Mutating a nanobody against a Cocleimonas TfoX/Sxy regulator

The target is a TfoX/Sxy family transcriptional regulator of competence genes from Cocleimonas, possibly a single domain of it: MSVSAEYLAYIQDLLCDVPDVSVKAFFGGKSLRSRYRVSPEGEYQEQLEEIQFAMIIDDVLYFVVDDQSRPKYETLGMTPFEYEKKTGTVKVRKFYTAPESCFEDQDVMHEWAKEALQAASRSQ

The starting nanobody, numbered sequentially rather than by an antibody scheme, is: QVQLQESGGGLVQAGGSLRLSCAASGTIGSILFMGWYRQAPGKEREFVATITRRGSTYYADSVKGRFTISRDNAKNTVYLQMNSLKPEDTAVYYCAVSVLIPGGGGRFYRYWGQGTQVTVSS

In silico complex, binder last:
Amino acid sequence: MSVSAEYLAYIQDLLCDVPDVSVKAFFGGKSLRSRYRVSPEGEYQEQLEEIQFAMIIDDVLYFVVDDQSRPKYETLGMTPFEYEKKTGTVKVRKFYTAPESCFEDQDVMHEWAKEALQAASRSQ
Amino acid sequence: QVQLQESGGGLVQAGGSLRLSCAASGTIGSILFMGWYRQAPGKEREFVATITRRGSTYYADSVKGRFTISRDNAKNTVYLQMNSLKPEDTAVYYCAVSVLIPGGGGRFYRYWGQGTQVTVSS
């Protein structure tokens, strides 16, 4: 099973300050979505459509990144989601592992999740 | 490197109560959540309850309203108060502790206790 119930509960608990988080099945895992976008100024703005800002696969949390946010993840040593095909490893550079500090401090989790939602908002 | 010791199991009449405890010791990293699973004879181990570091709780539907999970972070101990017990609650109850894997991108390693028997007679 790709996402355990207790892992999902734990992540949702840490994301309590992100408005309107919903969860959907997503390619062997779970998509985390919100009906709020984040403006360039960092403000939450409600909208009609849900935006995916994260995913969980195999009890690992990944955040959405774009070209603007990706360097910060790479500087911290975070890596893209990868999977194996017969022809080799495929890297999905839209999704990077969440920094470990997110799991120890709810305010840190919120800051990174908000940035992920902002990155996702830029790609709309 | 993490040792888990469950206690508090036993035989009880239907409608009765038991309180389970599980203490974690050894080389303990950052504990993310603690919980309980159970396994009846001939069945798969099933989730019962979990509690996060912040104290948020989650329960299987079959035990909601009857069981209460709690933890003492200073003692690395998790408790399961089981009220209104039914014969179908009869199982070996296992403590589980999930510890963050350093450098694992948010992955955790799950440690299991040896289990404590709970038997509910009708």

All structures here are predicted, and every verdict on binding comes from scoring their interfaces, not from measurement.

The first design carries S56N in CDR2, where the serine lies against the target's D13 and hydrogen bonds to it. Predicted affinity is essentially unchanged. Asparagine keeps both the contact and the bond, so one compact hydrogen bond donor seems able to replace another beside this carboxylate. The starting sequence remains the reference, the best design so far, on which each new one is built.

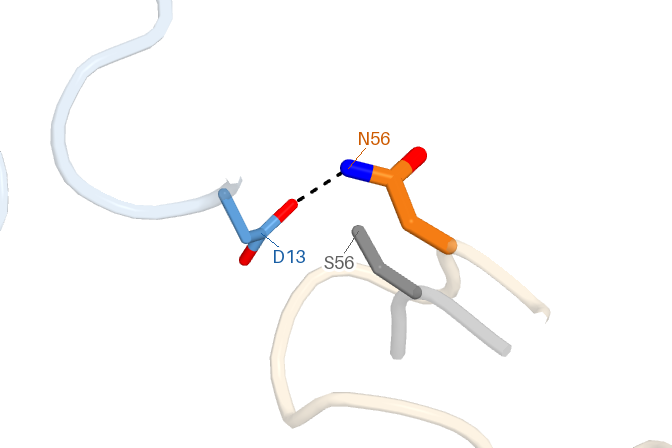
S56N beside the target's D13, with the old side chain in gray, the new one in orange and target residues in blue. Dashes in these pictures mark polar contacts in a single prediction; the description keeps to bonds found in a majority of the models.

G105Y puts a large ring into the glycine run of CDR3, at a position that only grazes the target's V60, T97, A98 and F103. The mutation is predicted to be harmless but no help. The tyrosine reaches the target's M78, and its backbone hydrogen bonds to the target's E100. These gains may be offset by the loss of glycine's flexibility, and the reference keeps G105.

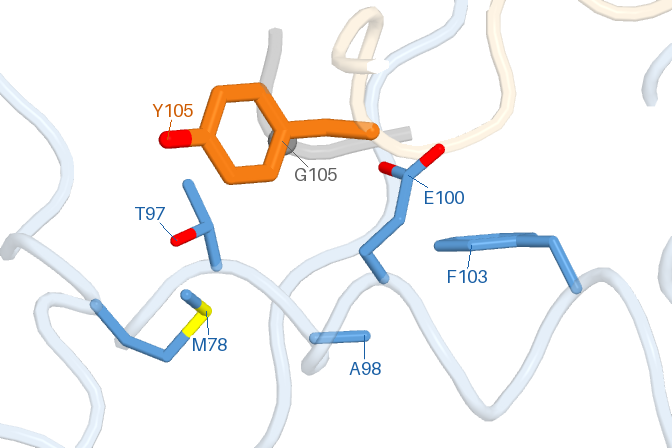
G105Y with the target's M78, T97, A98, E100 and F103.

Two residues along, R107H replaces an arginine that rests against V60 of the target. The design is level with the reference by the score and is set aside. Histidine rests on the same valine, which suggests that this contact needs some side-chain surface more than it needs arginine's length or charge.

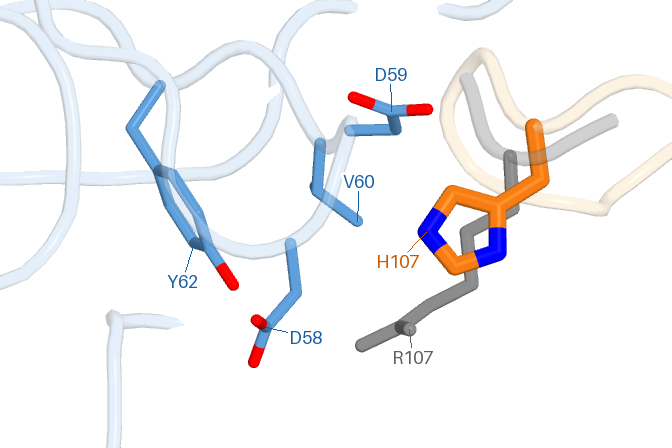
R107H near the target's D58, D59, V60 and Y62.

Back in CDR2, Y58V removes a tyrosine that covers the target's A9 and hydrogen bonds to its backbone. The result is a better predicted binder and becomes the reference. Valine only brushes the target's A5 and A9, while over in CDR1 the binder's S30 gains contact with the target's E104. A shorter side chain may let the nanobody settle more comfortably against this helix, though the contacts alone do not show why giving up a hydrogen bond should pay.

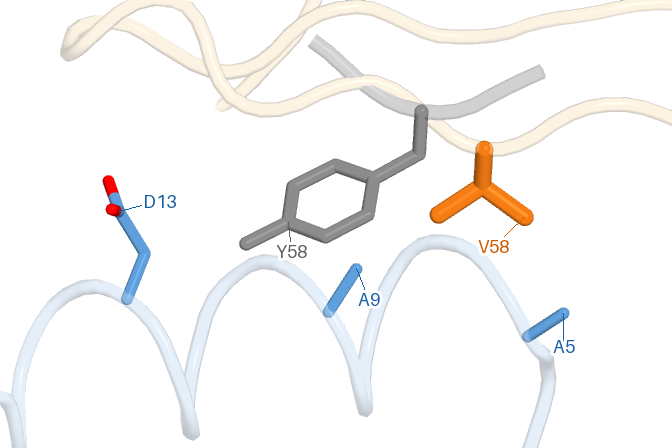
Y58V facing the target's A5, A9 and D13.

In CDR1, L32F enlarges a leucine that leans on the target's Y10. Predicted affinity holds about steady. Phenylalanine keeps Y10 and extends to the target's E104, but the binder's S30 loses its own contact with that glutamate. It looks like an even trade between two hydrophobic side chains, and the leucine stays.

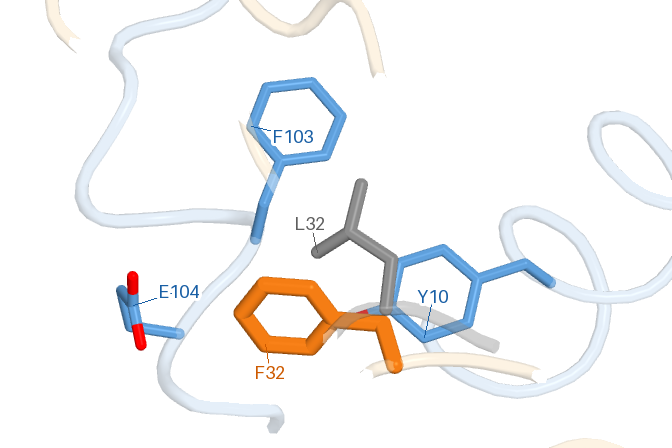
L32F with the target's Y10, F103 and E104.

The next design, T52K/P102K, introduces two lysines. T52 in CDR2 touches the target's Y10 and hydrogen bonds to D13, whereas P102 in CDR3 has only glancing contact with the target's E100. Predicted affinity decreases sharply, and the pair is dropped. The complex can no longer be modelled with confidence, so there are no new contacts to interpret. Lysine might seem a natural partner for an aspartate, but it may be too long for a site where threonine already reaches the helix. This design cannot separate the two mutations.

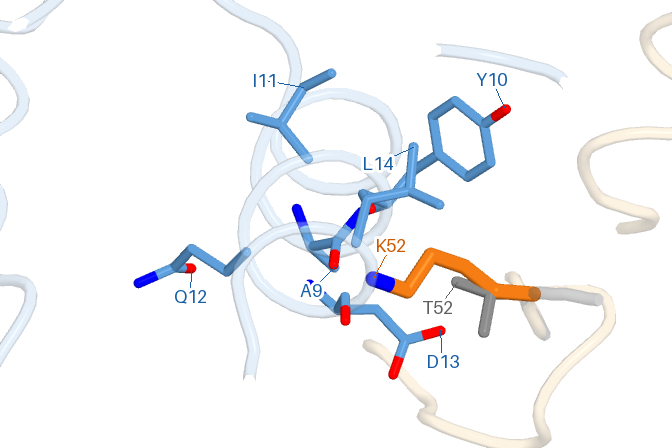
T52K laid onto the earlier design's pose, next to the target's A9, Y10, I11, Q12, D13 and L14.

P102R changes that same proline, at the fringe of the target's E100, by itself. The mutation is predicted to be helpful and joins Y58V in the reference. Arginine still hardly meets E100, and the gains appear elsewhere: the binder's Y37 and R110 close against the target's E6, and its F47 against A5. Removing proline may let CDR3 relax, or the positive charge may suit this acidic surface at a distance. Since position 102 accepts a long basic residue, T52K becomes the likelier cause of the preceding result.

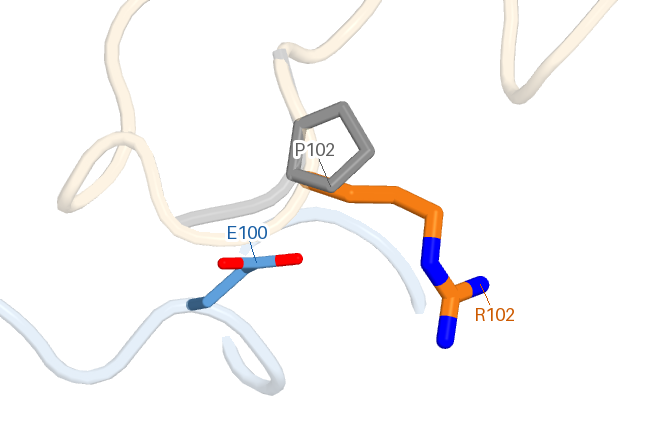
P102R near the target's E100.

L100F alters the CDR3 leucine that nestles among the target's E100, F103 and E104. This design is inferior by the score and is not kept. Phenylalanine holds on to E100 and F103 but loses E104. The rest of the loop shifts too: the binder's G106 and R107 gain hydrogen bonds to the target's Y7 and D58, while its F108 leaves D59 and its R110 lies less closely against E6. The rigid ring probably fits less well than leucine and disturbs its neighbours, at a cost that the new bonds do not repay.

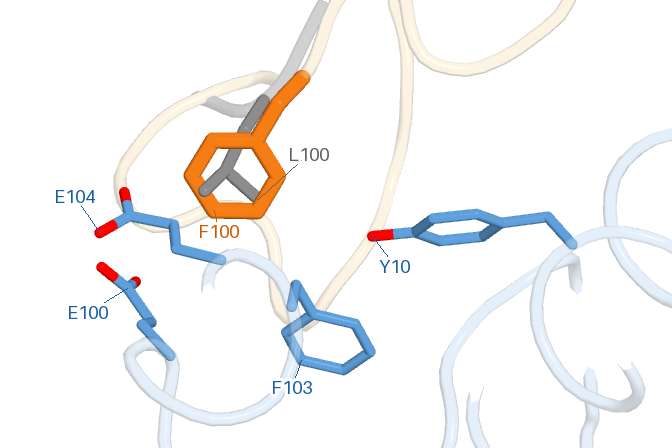
L100F among the target's Y10, E100, F103 and E104.

F108Y adds a hydroxyl to the CDR3 ring that sits against the target's Y7 and D59. Predicted affinity increases, and the reference now takes Y108. Tyrosine preserves both contacts and adds a hydrogen bond to D59. There is some reshuffling nearby, as the binder's F47 moves from the target's A5 to E6, and its Y37 and R110 ease away from that glutamate. The likely benefit is that a ring already in place now offers a donor to the neighbouring carboxylate.

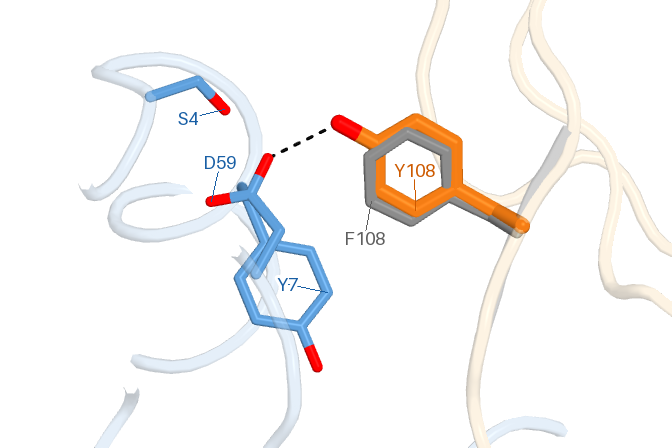
F108Y with the target's S4, Y7 and D59.

Y108V then swaps that tyrosine, with its contacts to Y7 and its bond to D59, for a small branched residue. The design is a much poorer predicted binder, so tyrosine stays. Valine scarcely reaches the target's Y7 and loses D59 altogether, and a renewed contact between the binder's Y37 and the target's E6 does not compensate. Taken together, the three residues seen here suggest that the ring supplies essential reach and surface, with the hydroxyl as a bonus.

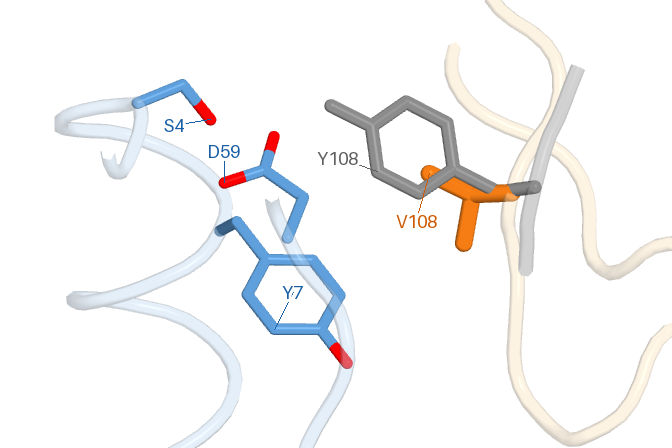
Y108V with the target's S4, Y7 and D59.

S56H returns to the CDR2 serine that hydrogen bonds to the target's D13. The mutation is predicted to be harmful and is left behind. Histidine touches the aspartate but makes no hydrogen bond to it. Serine and asparagine both made that bond and performed alike, so the position appears to need a donor small enough to line up with the carboxylate.

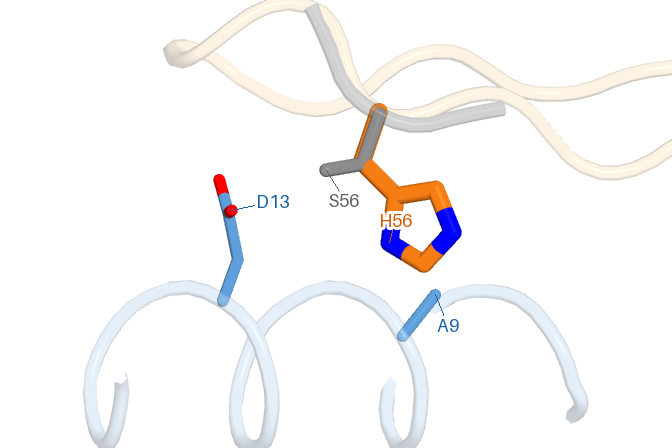
S56H beside the target's A9 and D13.

S30H places a histidine in CDR1, where the serine now makes only faint contact with the target's E104. The score shows no real difference, and the reference is unchanged. Histidine lies against E104 and hydrogen bonds to the backbone of the target's F103. Contacts at the rim of an interface compete with water, which may be why these bring no net gain.

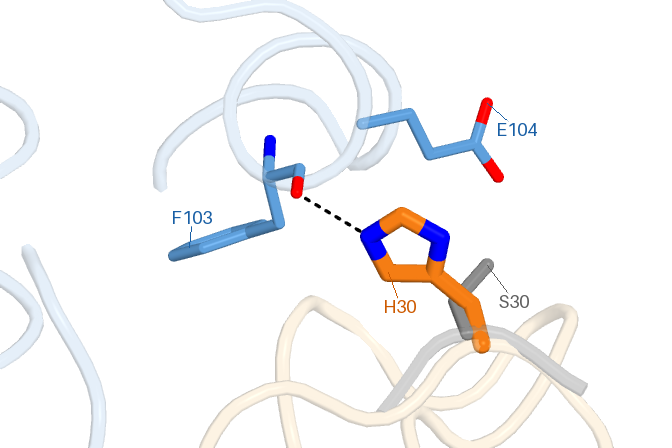
S30H near the target's F103 and E104.

With L100Y, the binder's leucine among the target's E100, F103 and E104 becomes a tyrosine. The design is far inferior by the score and is discarded. Like phenylalanine, tyrosine retains E100 and F103 and gives up E104. Both rings therefore seem a poor match for this spot. The hydroxyl adds bulk and polarity without finding a hydrogen bond partner on the target, which could explain the larger penalty.

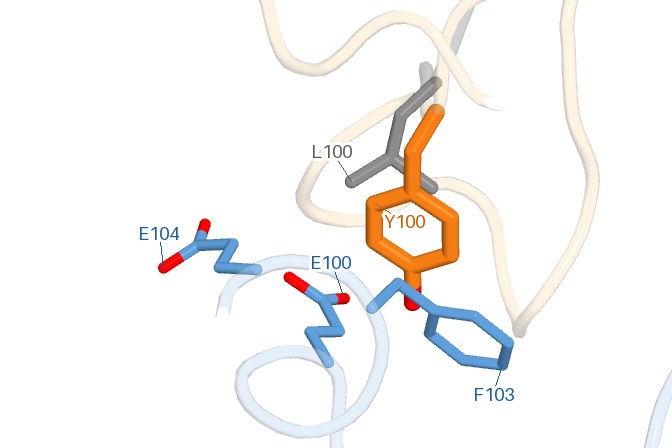
L100Y among the target's E100, F103 and E104.

L32S makes the CDR1 leucine on the target's Y10 small and polar. Predicted affinity decreases steeply, and the mutation is not carried forward. Serine still touches Y10 and even hydrogen bonds to it, but the binder's L100 loses contact with the target's E100 and E104. Since phenylalanine was tolerated, hydrophobic bulk at position 32 probably both covers the tyrosine and supports CDR3, and a hydrogen bond is no substitute.

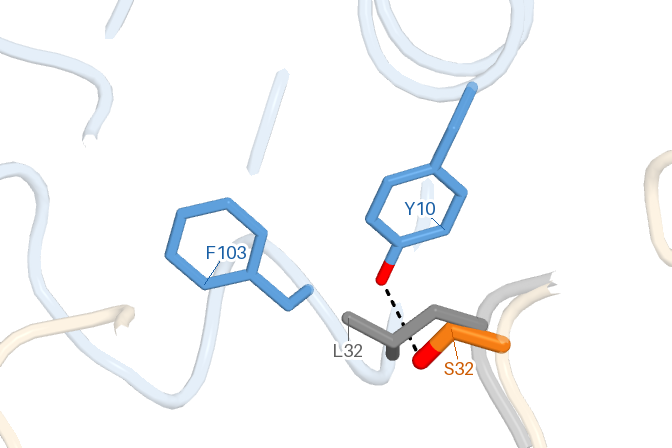
L32S with the target's Y10 and F103.

L32I/S98G combines an isomer of that leucine on Y10 with a glycine at the base of CDR3, where S98 has no consistent contact with the target. The design is a much better predicted binder and becomes the reference. Isoleucine spans the target's Y7 and Y10, while G98 remains out of contact. The binder's F33 withdraws from both tyrosines and its T52 from Y10. Meanwhile its Y37 and F47 regain the target's E6 and A5, and its G105 backbone hydrogen bonds to the target's E100. Isoleucine may fit the tyrosine pair better, and glycine may let the loop reseat, but neither was tried alone, so the gain belongs to the pair.

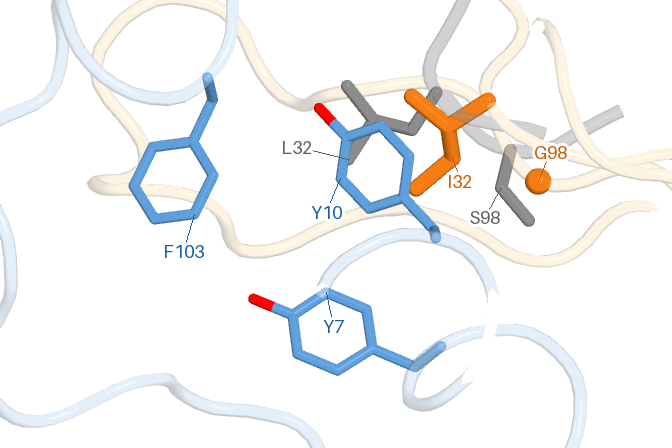
L32I/S98G with the target's Y7, Y10 and F103.

The best design overall is thus L32I/Y58V/S98G/P102R/F108Y, far superior to the start by the score and with a confidently predicted interface: QVQLQESGGGLVQAGGSLRLSCAASGTIGSIIFMGWYRQAPGKEREFVATITRRGSTVYADSVKGRFTISRDNAKNTVYLQMNSLKPEDTAVYYCAVGVLIRGGGGRYYRYWGQGTQVTVSS

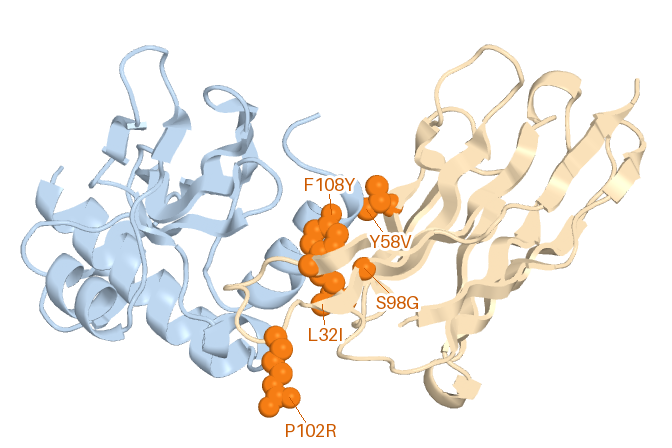
The final complex, with the target in pale blue, the binder in pale orange and the side chains that differ from the start as orange spheres.

The predictions favor a binder that grips the target's first helix, from A5 to D13, while CDR3 reaches D59, V60, E100 and F103. The target's Y7 and Y10 call for hydrophobic bulk at binder position 32, and Y7 and D59 for an aromatic ring at 108, preferably tyrosine. Its D13 suits compact donors, threonine at 52 and serine or asparagine at 56, and its F103 suits leucine at 100. The binder's Y37 hydrogen bond and R110 salt bridge to the target's E6 persist in the final model, as do bonds from the CDR3 glycine backbone to the target's E100, though their importance was not tested directly.

The predictions also favor valine over tyrosine at binder position 58, arginine over proline at 102, and glycine at 98 together with isoleucine at 32, while positions 30, 105 and 107 tolerate the substitutions tried. They argue against rings at 100, serine at 32, valine at 108, histidine at 56 and probably lysine at 52. On this surface, an added hydrogen bond is expected to help most when the packing around it is preserved.